# A minibinder against the THUMP domain of a tRNA sulfurtransferase

We start with a 77-residue minibinder that lays its third strand alongside a strand of its target and rests its first helix against a target helix. That target is the THUMP domain of tRNA sulfurtransferase from Aeromonas hydrophila subsp. hydrophila.

Target sequence: EQAIEALACIPGIQAFLEVQASKFTDLHDIFEQVKAVWGDQLEGKTFCVRAKRHGKHEFSSLEVERYVGGGLNQHCVSNGVRLKNPDVKINLEIDGEELFIVSAI

Starting design: QLPAYSVDEKNHTMEIPIDPNGGRYFEVEAYKGLSRKRMLDDFRMAALLLSKLIKERKGIDTTEFLKRVFAQYDAQQ

A model of the two together, with the target as the first chain:
């Protein structure tokens, strides 16, 4: 917690991100990977899922957001989904077969 | 030889592995107007602070490893 406050004081640094990079097979696999990263970190917090896609997929960005957000809400302890000013924003970037789970620190 | 983490001077980014086998890392983005020296100084401070966060989350102390990495960058002036 003190380390996070000190990071914000570094004048030349624009952003601090945590990234999980992997390949995925389908929409359910994306959900399972996001749950593995975030599932134990949502207790007491509201969250949302945002997705950006590059390439052709059998699903839309909205379908990713609904499937993953809904799955986390159903299977993890949290204060639920909140689209405006959530405590946690889970950003997903999907590029072909590559998944990047991105969050600001 | 040092672990596979590095500073990308062209993009003004630094990546710090959290779990190299799992594909997890911190990415630090610096403002593009900084001199090389200022960027590296700020990245060093960021790396040391992020090592504390890794210790809190994983129980792994990466401080001495990171000090060796940045000593190598200092030698490359």
């Amino acid at each position: 917690e003190q380390a996070i406050e000190a990071l914000a004081c570094i004048p030349g640094i624009q952003a601090f991100l945590e990234v999980q990079a992997s390949k995925f097979t389908d929409l359910h696999d994306i959900f399972e990977q996001v749950k593995a990263v975030w599932g134990d970190q949502l207790e007491g917090k509201t969250f949302c899922v945002r997705a950006k896609r590059h390439g052709k997929h059998e699903f839309s960005s909205l379908e990713v957001e609904r499937y993953v957000g809904g799955g986390l809400n159903q299977h993890c302890v949290s204060n639920g989904v909140r689209l405006k000013n959530p405590d946690v924003k889970i950003n997903l970037e999907i590029d072909g077969e590559e998944l990047f789970i991105v969050s600001a620190i | 030889q040092l672990p596979a983490y590095s500073v990308d001077e062209k993009n003004h980014t630094m990546e710090i592995p959290i779990d190299p086998n799992g594909g997890r890392y911190f990415e630090v983005e610096a403002y593009k107007g900084l001199s090389r020296k200022r960027m590296l100084d700020d990245f060093r401070m960021a790396a040391l602070l992020l090592s504390k966060l890794i210790k809190e989350r994983k129980g792994i102390d990466t401080t001495e490893f990171l000090k060796r990495v940045f000593a190598q960058y200092d030698a490359q002036q």

Backbone hydrogen bonds join binder residues 22 to 31 to the target stretch from Gly12 to Ala21, while the binder's first helix covers target Ile4, Leu7 and Ile10. All structures here are models, and the binding effects estimated from them have not been tested experimentally. Each round makes substitutions in the parent, the best binder so far.

## The paired strands and neighboring helices

Round 1 combines Y25R and A46L, and predicted binding is sharply reduced. In the parent, Tyr25 lies against target Val19 and Ala46 against target Phe16. The variant cannot be placed reliably on the target, so we have no new contacts to tell us which substitution is responsible.

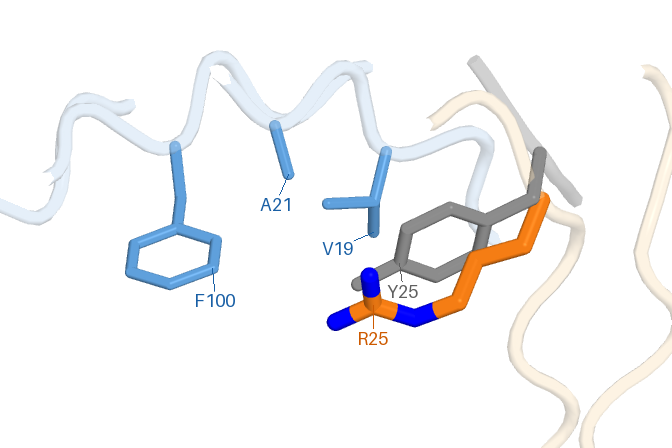
Y25R near target Val19, Ala21 and Phe100, with the old side chain gray, the new one orange and target residues blue. Dashes in these pictures mark polar contacts in a single prediction; the text follows the consensus of the predictions, so the two can differ.

Round 2, E29D with E56K, is predicted to be helpful. Binder Asp29 keeps the backbone bonds to target Gln14 and Ala15. Binder Glu56 grazes target Glu1, whereas Lys56 has no steady partner, so relief of charge repulsion is one possible explanation. This variant becomes the parent.

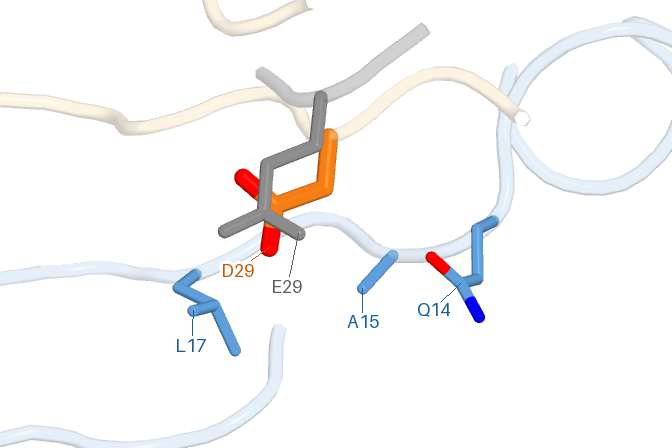
E29D beside target Gln14, Ala15 and Leu17.

Round 3 makes E27K, K52I and the reversal D29E, and predicted affinity increases. Binder positions 27 and 29 retain their backbone bonds, and Ile52 brushes target Ala3. Binder Leu49 now reaches target Ile10, and Phe70 meets target Gln2 and Ala6, suggesting better-seated helices. We carry forward E27K, K52I and E56K.

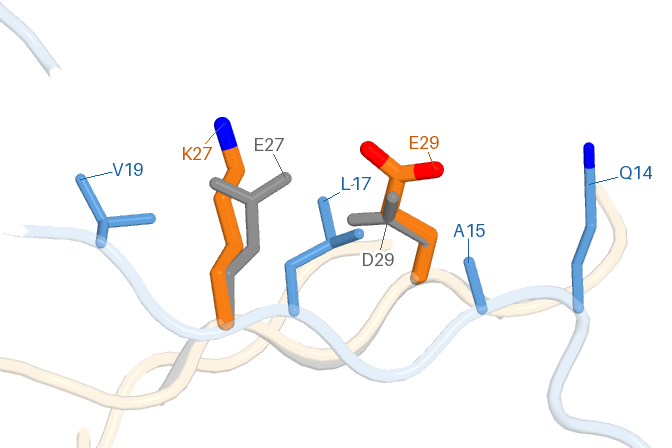
D29E and E27K with target Gln14, Ala15, Leu17 and Val19.

In round 4, Y25Q and E29L are predicted to be very damaging, so the parent stays. The backbone bonds survive, but binder Gln25 loses the tyrosine's packing against target Val19, and Leu29 leans on target Leu17 instead of Ala15. Uncovering the nonpolar valine is a plausible cost.

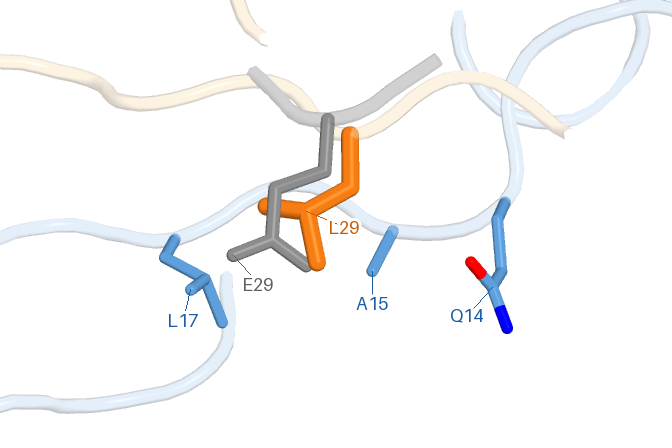
E29L alongside target Gln14, Ala15 and Leu17.

Round 5 brings K27V, D42L and Y73M, and predicted affinity decreases steeply. Binder Val27 keeps its strand pairing. However, Leu42 cannot reproduce the aspartate's hydrogen bond to the backbone of target Gly12, and Met73 gives up the tyrosine's bond and packing at target Ala6. Either polar anchor may matter.

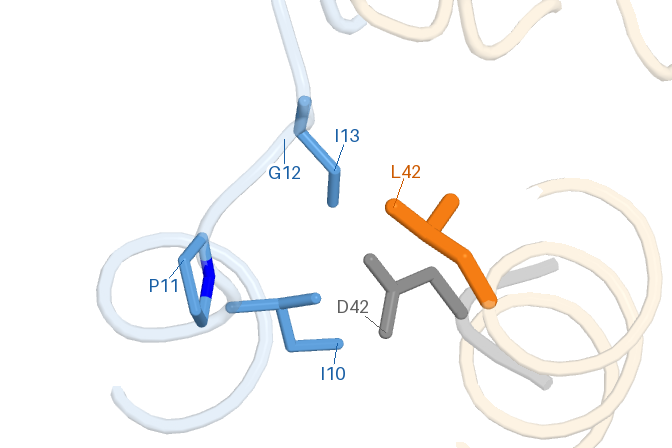
D42L at target Ile10, Pro11, Gly12 and Ile13.

With A30S and F43Y in round 6, predicted binding is essentially unchanged. Binder position 30 still only skims target Gly12 to Gln14, and either ring at 43 rests on target Ile13. The added hydroxyls find no target partner, and we keep the parent.

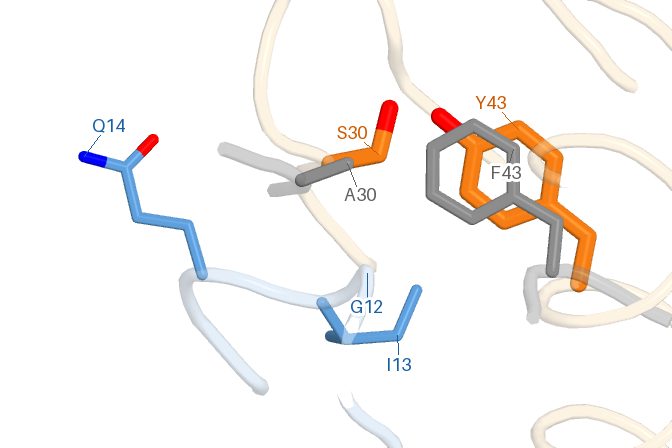
A30S and F43Y near target Gly12, Ile13 and Gln14.

Round 7 pairs Y25L with L50F and is predicted to be strongly harmful. Binder Leu25 still touches target Val19, and Phe50 extends beyond target Leu7 to Phe16 and Ile105. Meanwhile, binder Val28 loses target Phe16, and Leu49 loses target Ile10. The new ring may crowd its neighbors, or leucine may replace tyrosine poorly.

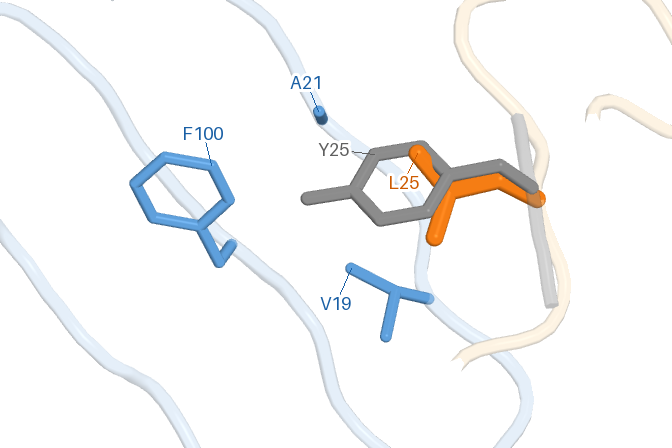
Y25L with target Val19, Ala21 and Phe100.

Round 8 revisits E29L, now with L34F; the pair is predicted to be tolerated but is not adopted. Binder Leu29 again shifts to target Leu17, and Phe34 covers target Gly12 as leucine does. This points toward Y25Q as the likelier problem in round 4.

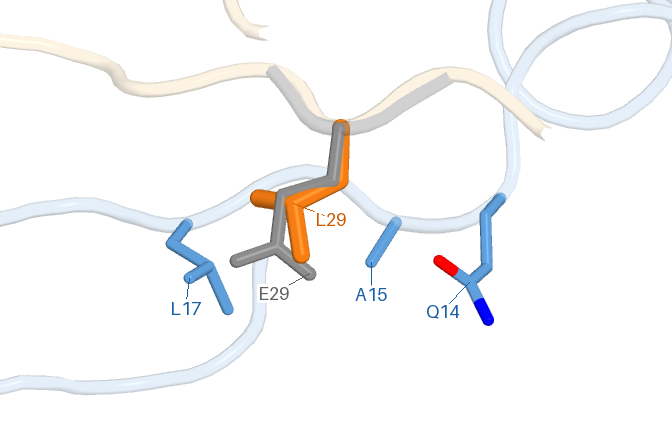
E29L facing target Gln14, Ala15 and Leu17.

## Around the target's Glu18

In round 9, I18R and L50R greatly reduce predicted binding. Binder Arg18 replaces packing on target Glu18 with a salt bridge, but binder Arg24 loses its own bridge to that glutamate. Arg50 also abandons target Leu7. We seem to be merely exchanging salt bridges while putting a charge in a nonpolar site.

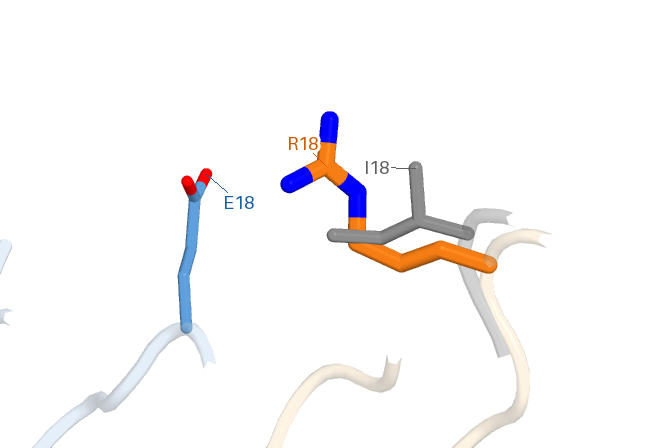
Binder substitution I18R beside target Glu18.

Round 10 introduces I18N, R24Y and K27V, a set predicted to be highly damaging. Binder Asn18 lets go of target Glu18, and Tyr24 offers that residue a neutral hydrogen bond in place of a salt bridge. Val27 adds packing on target Leu17, but binder Tyr73 detaches from target Ala6. Weaker support for the glutamate may contribute.

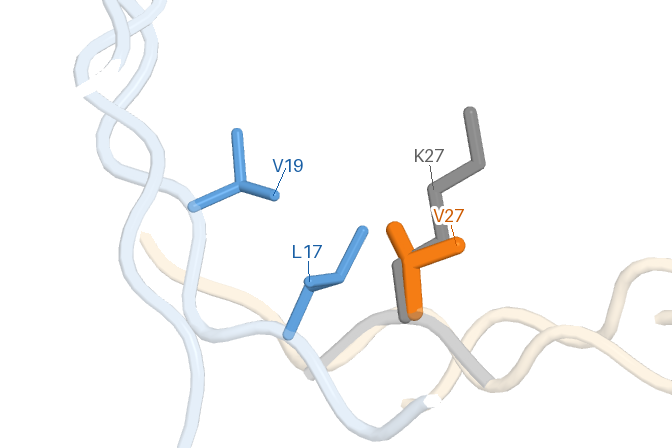
K27V next to target Leu17 and Val19.

## The target's loop and its flanks

Round 11, R38A with D42N, is predicted to be harmless, and the parent stands. Binder Ala38 drops a glancing contact with target Pro11. Asn42 loses target Ile13 but bonds to the backbone of Pro11 instead of Gly12, so the loop appears to accept either polar attachment.

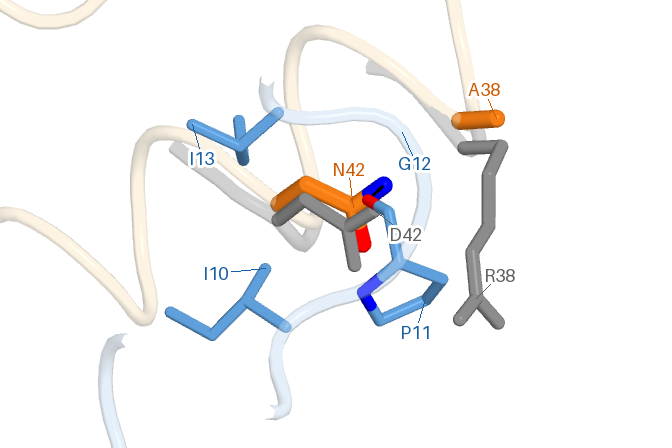
D42N and R38A by target Ile10, Pro11, Gly12 and Ile13.

For I18H, A30N and L50N in round 12, predicted affinity decreases greatly. Binder Asn30 settles against target Gly12, but His18 hardly reaches target Glu18, and Asn50 trades target Leu7 for Phe16. Binder Leu53 also loses target Ile4. As in round 9, polar replacements at 18 and 50 come together, so we cannot separate their effects.

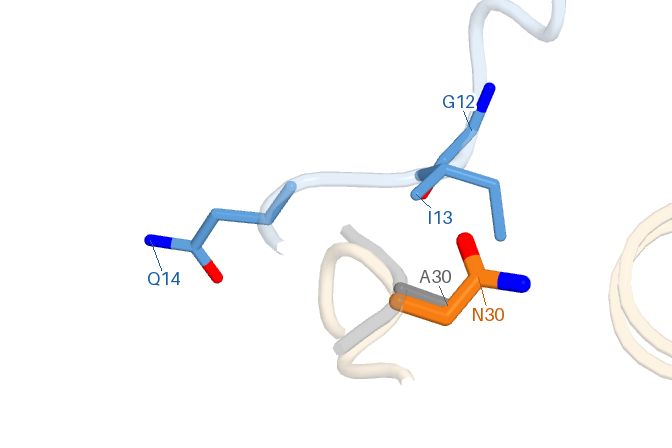
A30N near target Gly12, Ile13 and Gln14.

G23E and Y31K, in round 13, leave predicted binding about the same and are not carried forward. Binder Glu23 preserves the backbone bond to target Ala21. Lys31 keeps the tyrosine's contacts and adds a bond to target Pro11, while binder Gly22 loses one to target Gln20. Both substituted positions may work mainly through their backbones.

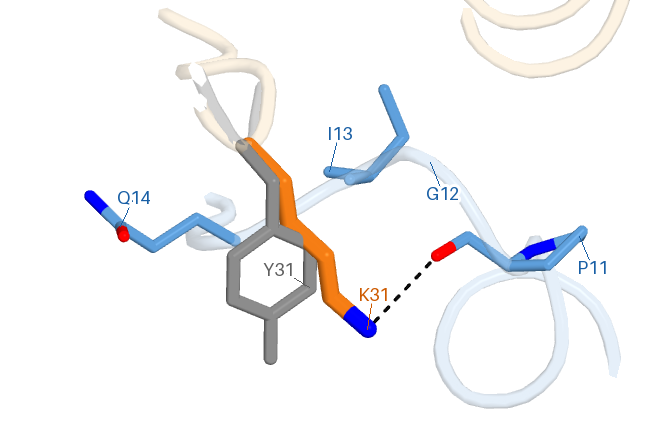
Y31K with target Pro11, Gly12, Ile13 and Gln14.

Round 14 combines F26L, E29A and R57N and is predicted to be very harmful. Each shorter binder side chain gives something up: Leu26 the packing on target Ile105, Ala29 the packing on target Ala15, and Asn57 the salt bridge to target Glu18. These losses may add up, although position 29 keeps its backbone bonds.

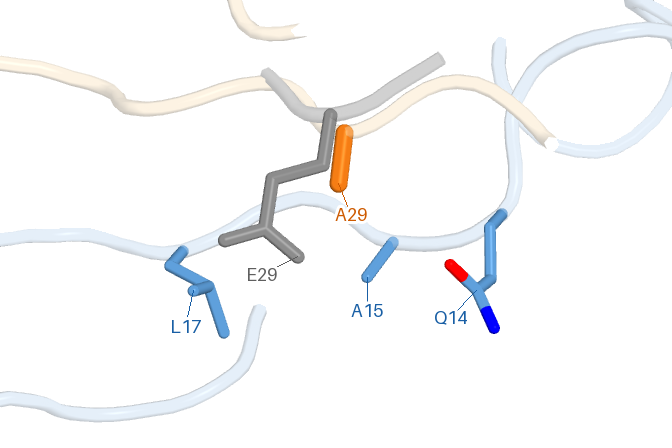
E29A beside target Gln14, Ala15 and Leu17.

Round 15 makes D42Q and L66R, and predicted binding is improved. Binder Gln42 moves its hydrogen bond from the backbone of target Gly12 to Pro11 while still touching Ile10 and Ile13. Where binder Leu66 just grazes target Gln2, Arg66 forms a salt bridge with target Glu1. Either could help, and both enter the parent.

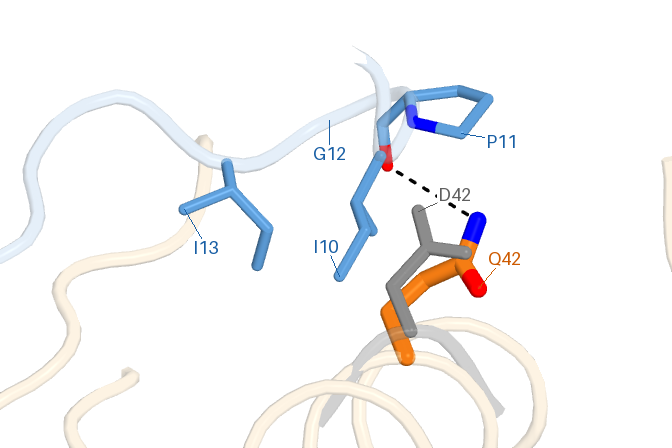
D42Q at target Ile10, Pro11, Gly12 and Ile13.

In round 16, Y25L, V28Y and E29Y are predicted to be severely damaging. Binder Leu25 stays on target Val19, while Tyr28 and Tyr29 add contacts with target Leu7 and Leu17, respectively. Yet binder Gln42 and Phe43 lose target Ile13, and Met45 loses target Ile10. Extra bulk on the strand may be prying the helix away from the loop.

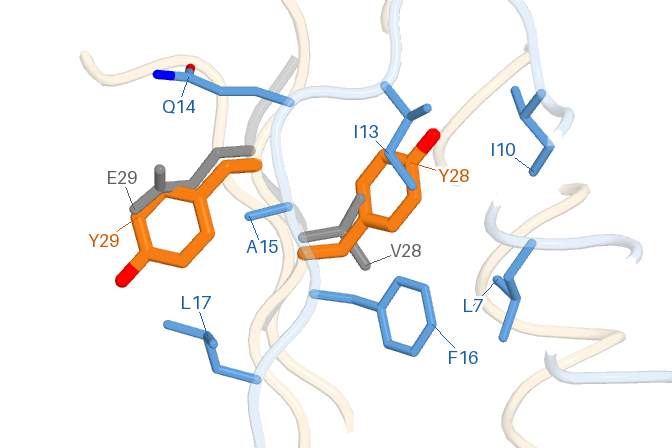
E29Y and V28Y among target Leu7, Ile13, Ala15, Phe16 and Leu17.

## The whole interface

The best design comes from round 15 and carries E27K, D42Q, K52I, E56K and L66R. Its interface is confidently modeled, and its predicted binding is greatly improved over the start.

Final design: QLPAYSVDEKNHTMEIPIDPNGGRYFKVEAYKGLSRKRMLDQFRMAALLLSILIKKRKGIDTTEFRKRVFAQYDAQQ

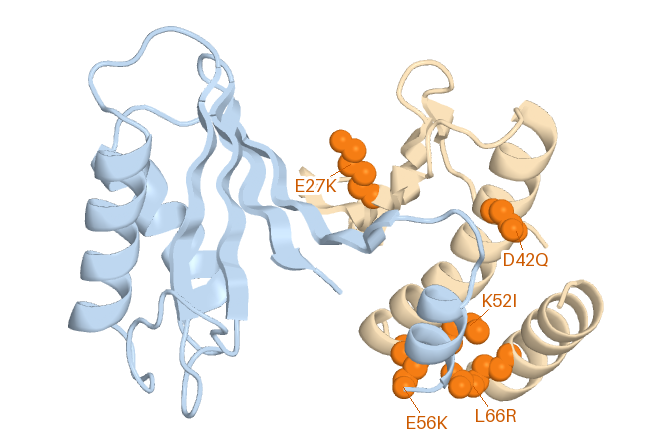
The final complex, with the target pale blue, the binder pale orange and side chains that differ from the start as orange spheres.

So what does this target want? Because substitutions come in groups, our assignments are inferences. The predictions favor a paired binder strand with tyrosine at 25 over target Val19, phenylalanine at 26 against target Ile105, and a compact valine at 28. They favor nonpolar helix residues at 49, 50, 52 and 53, particularly leucine at 50 against target Leu7, and side chains at 42 and 73 that can hydrogen-bond to the target's backbone.

They also favor matching the target's acids: binder Arg24 and Arg57, backed by Ile18, around target Glu18, and binder Lys56 and Arg66 near target Glu1. Binder positions 23, 31, 34 and 38 look more permissive. What the predictions disfavor are designs that replace Tyr25, add bulk at 28 or 50, make 18 and 50 polar, or strip target Glu18 of its existing arginine partners, even when new contacts appear in exchange.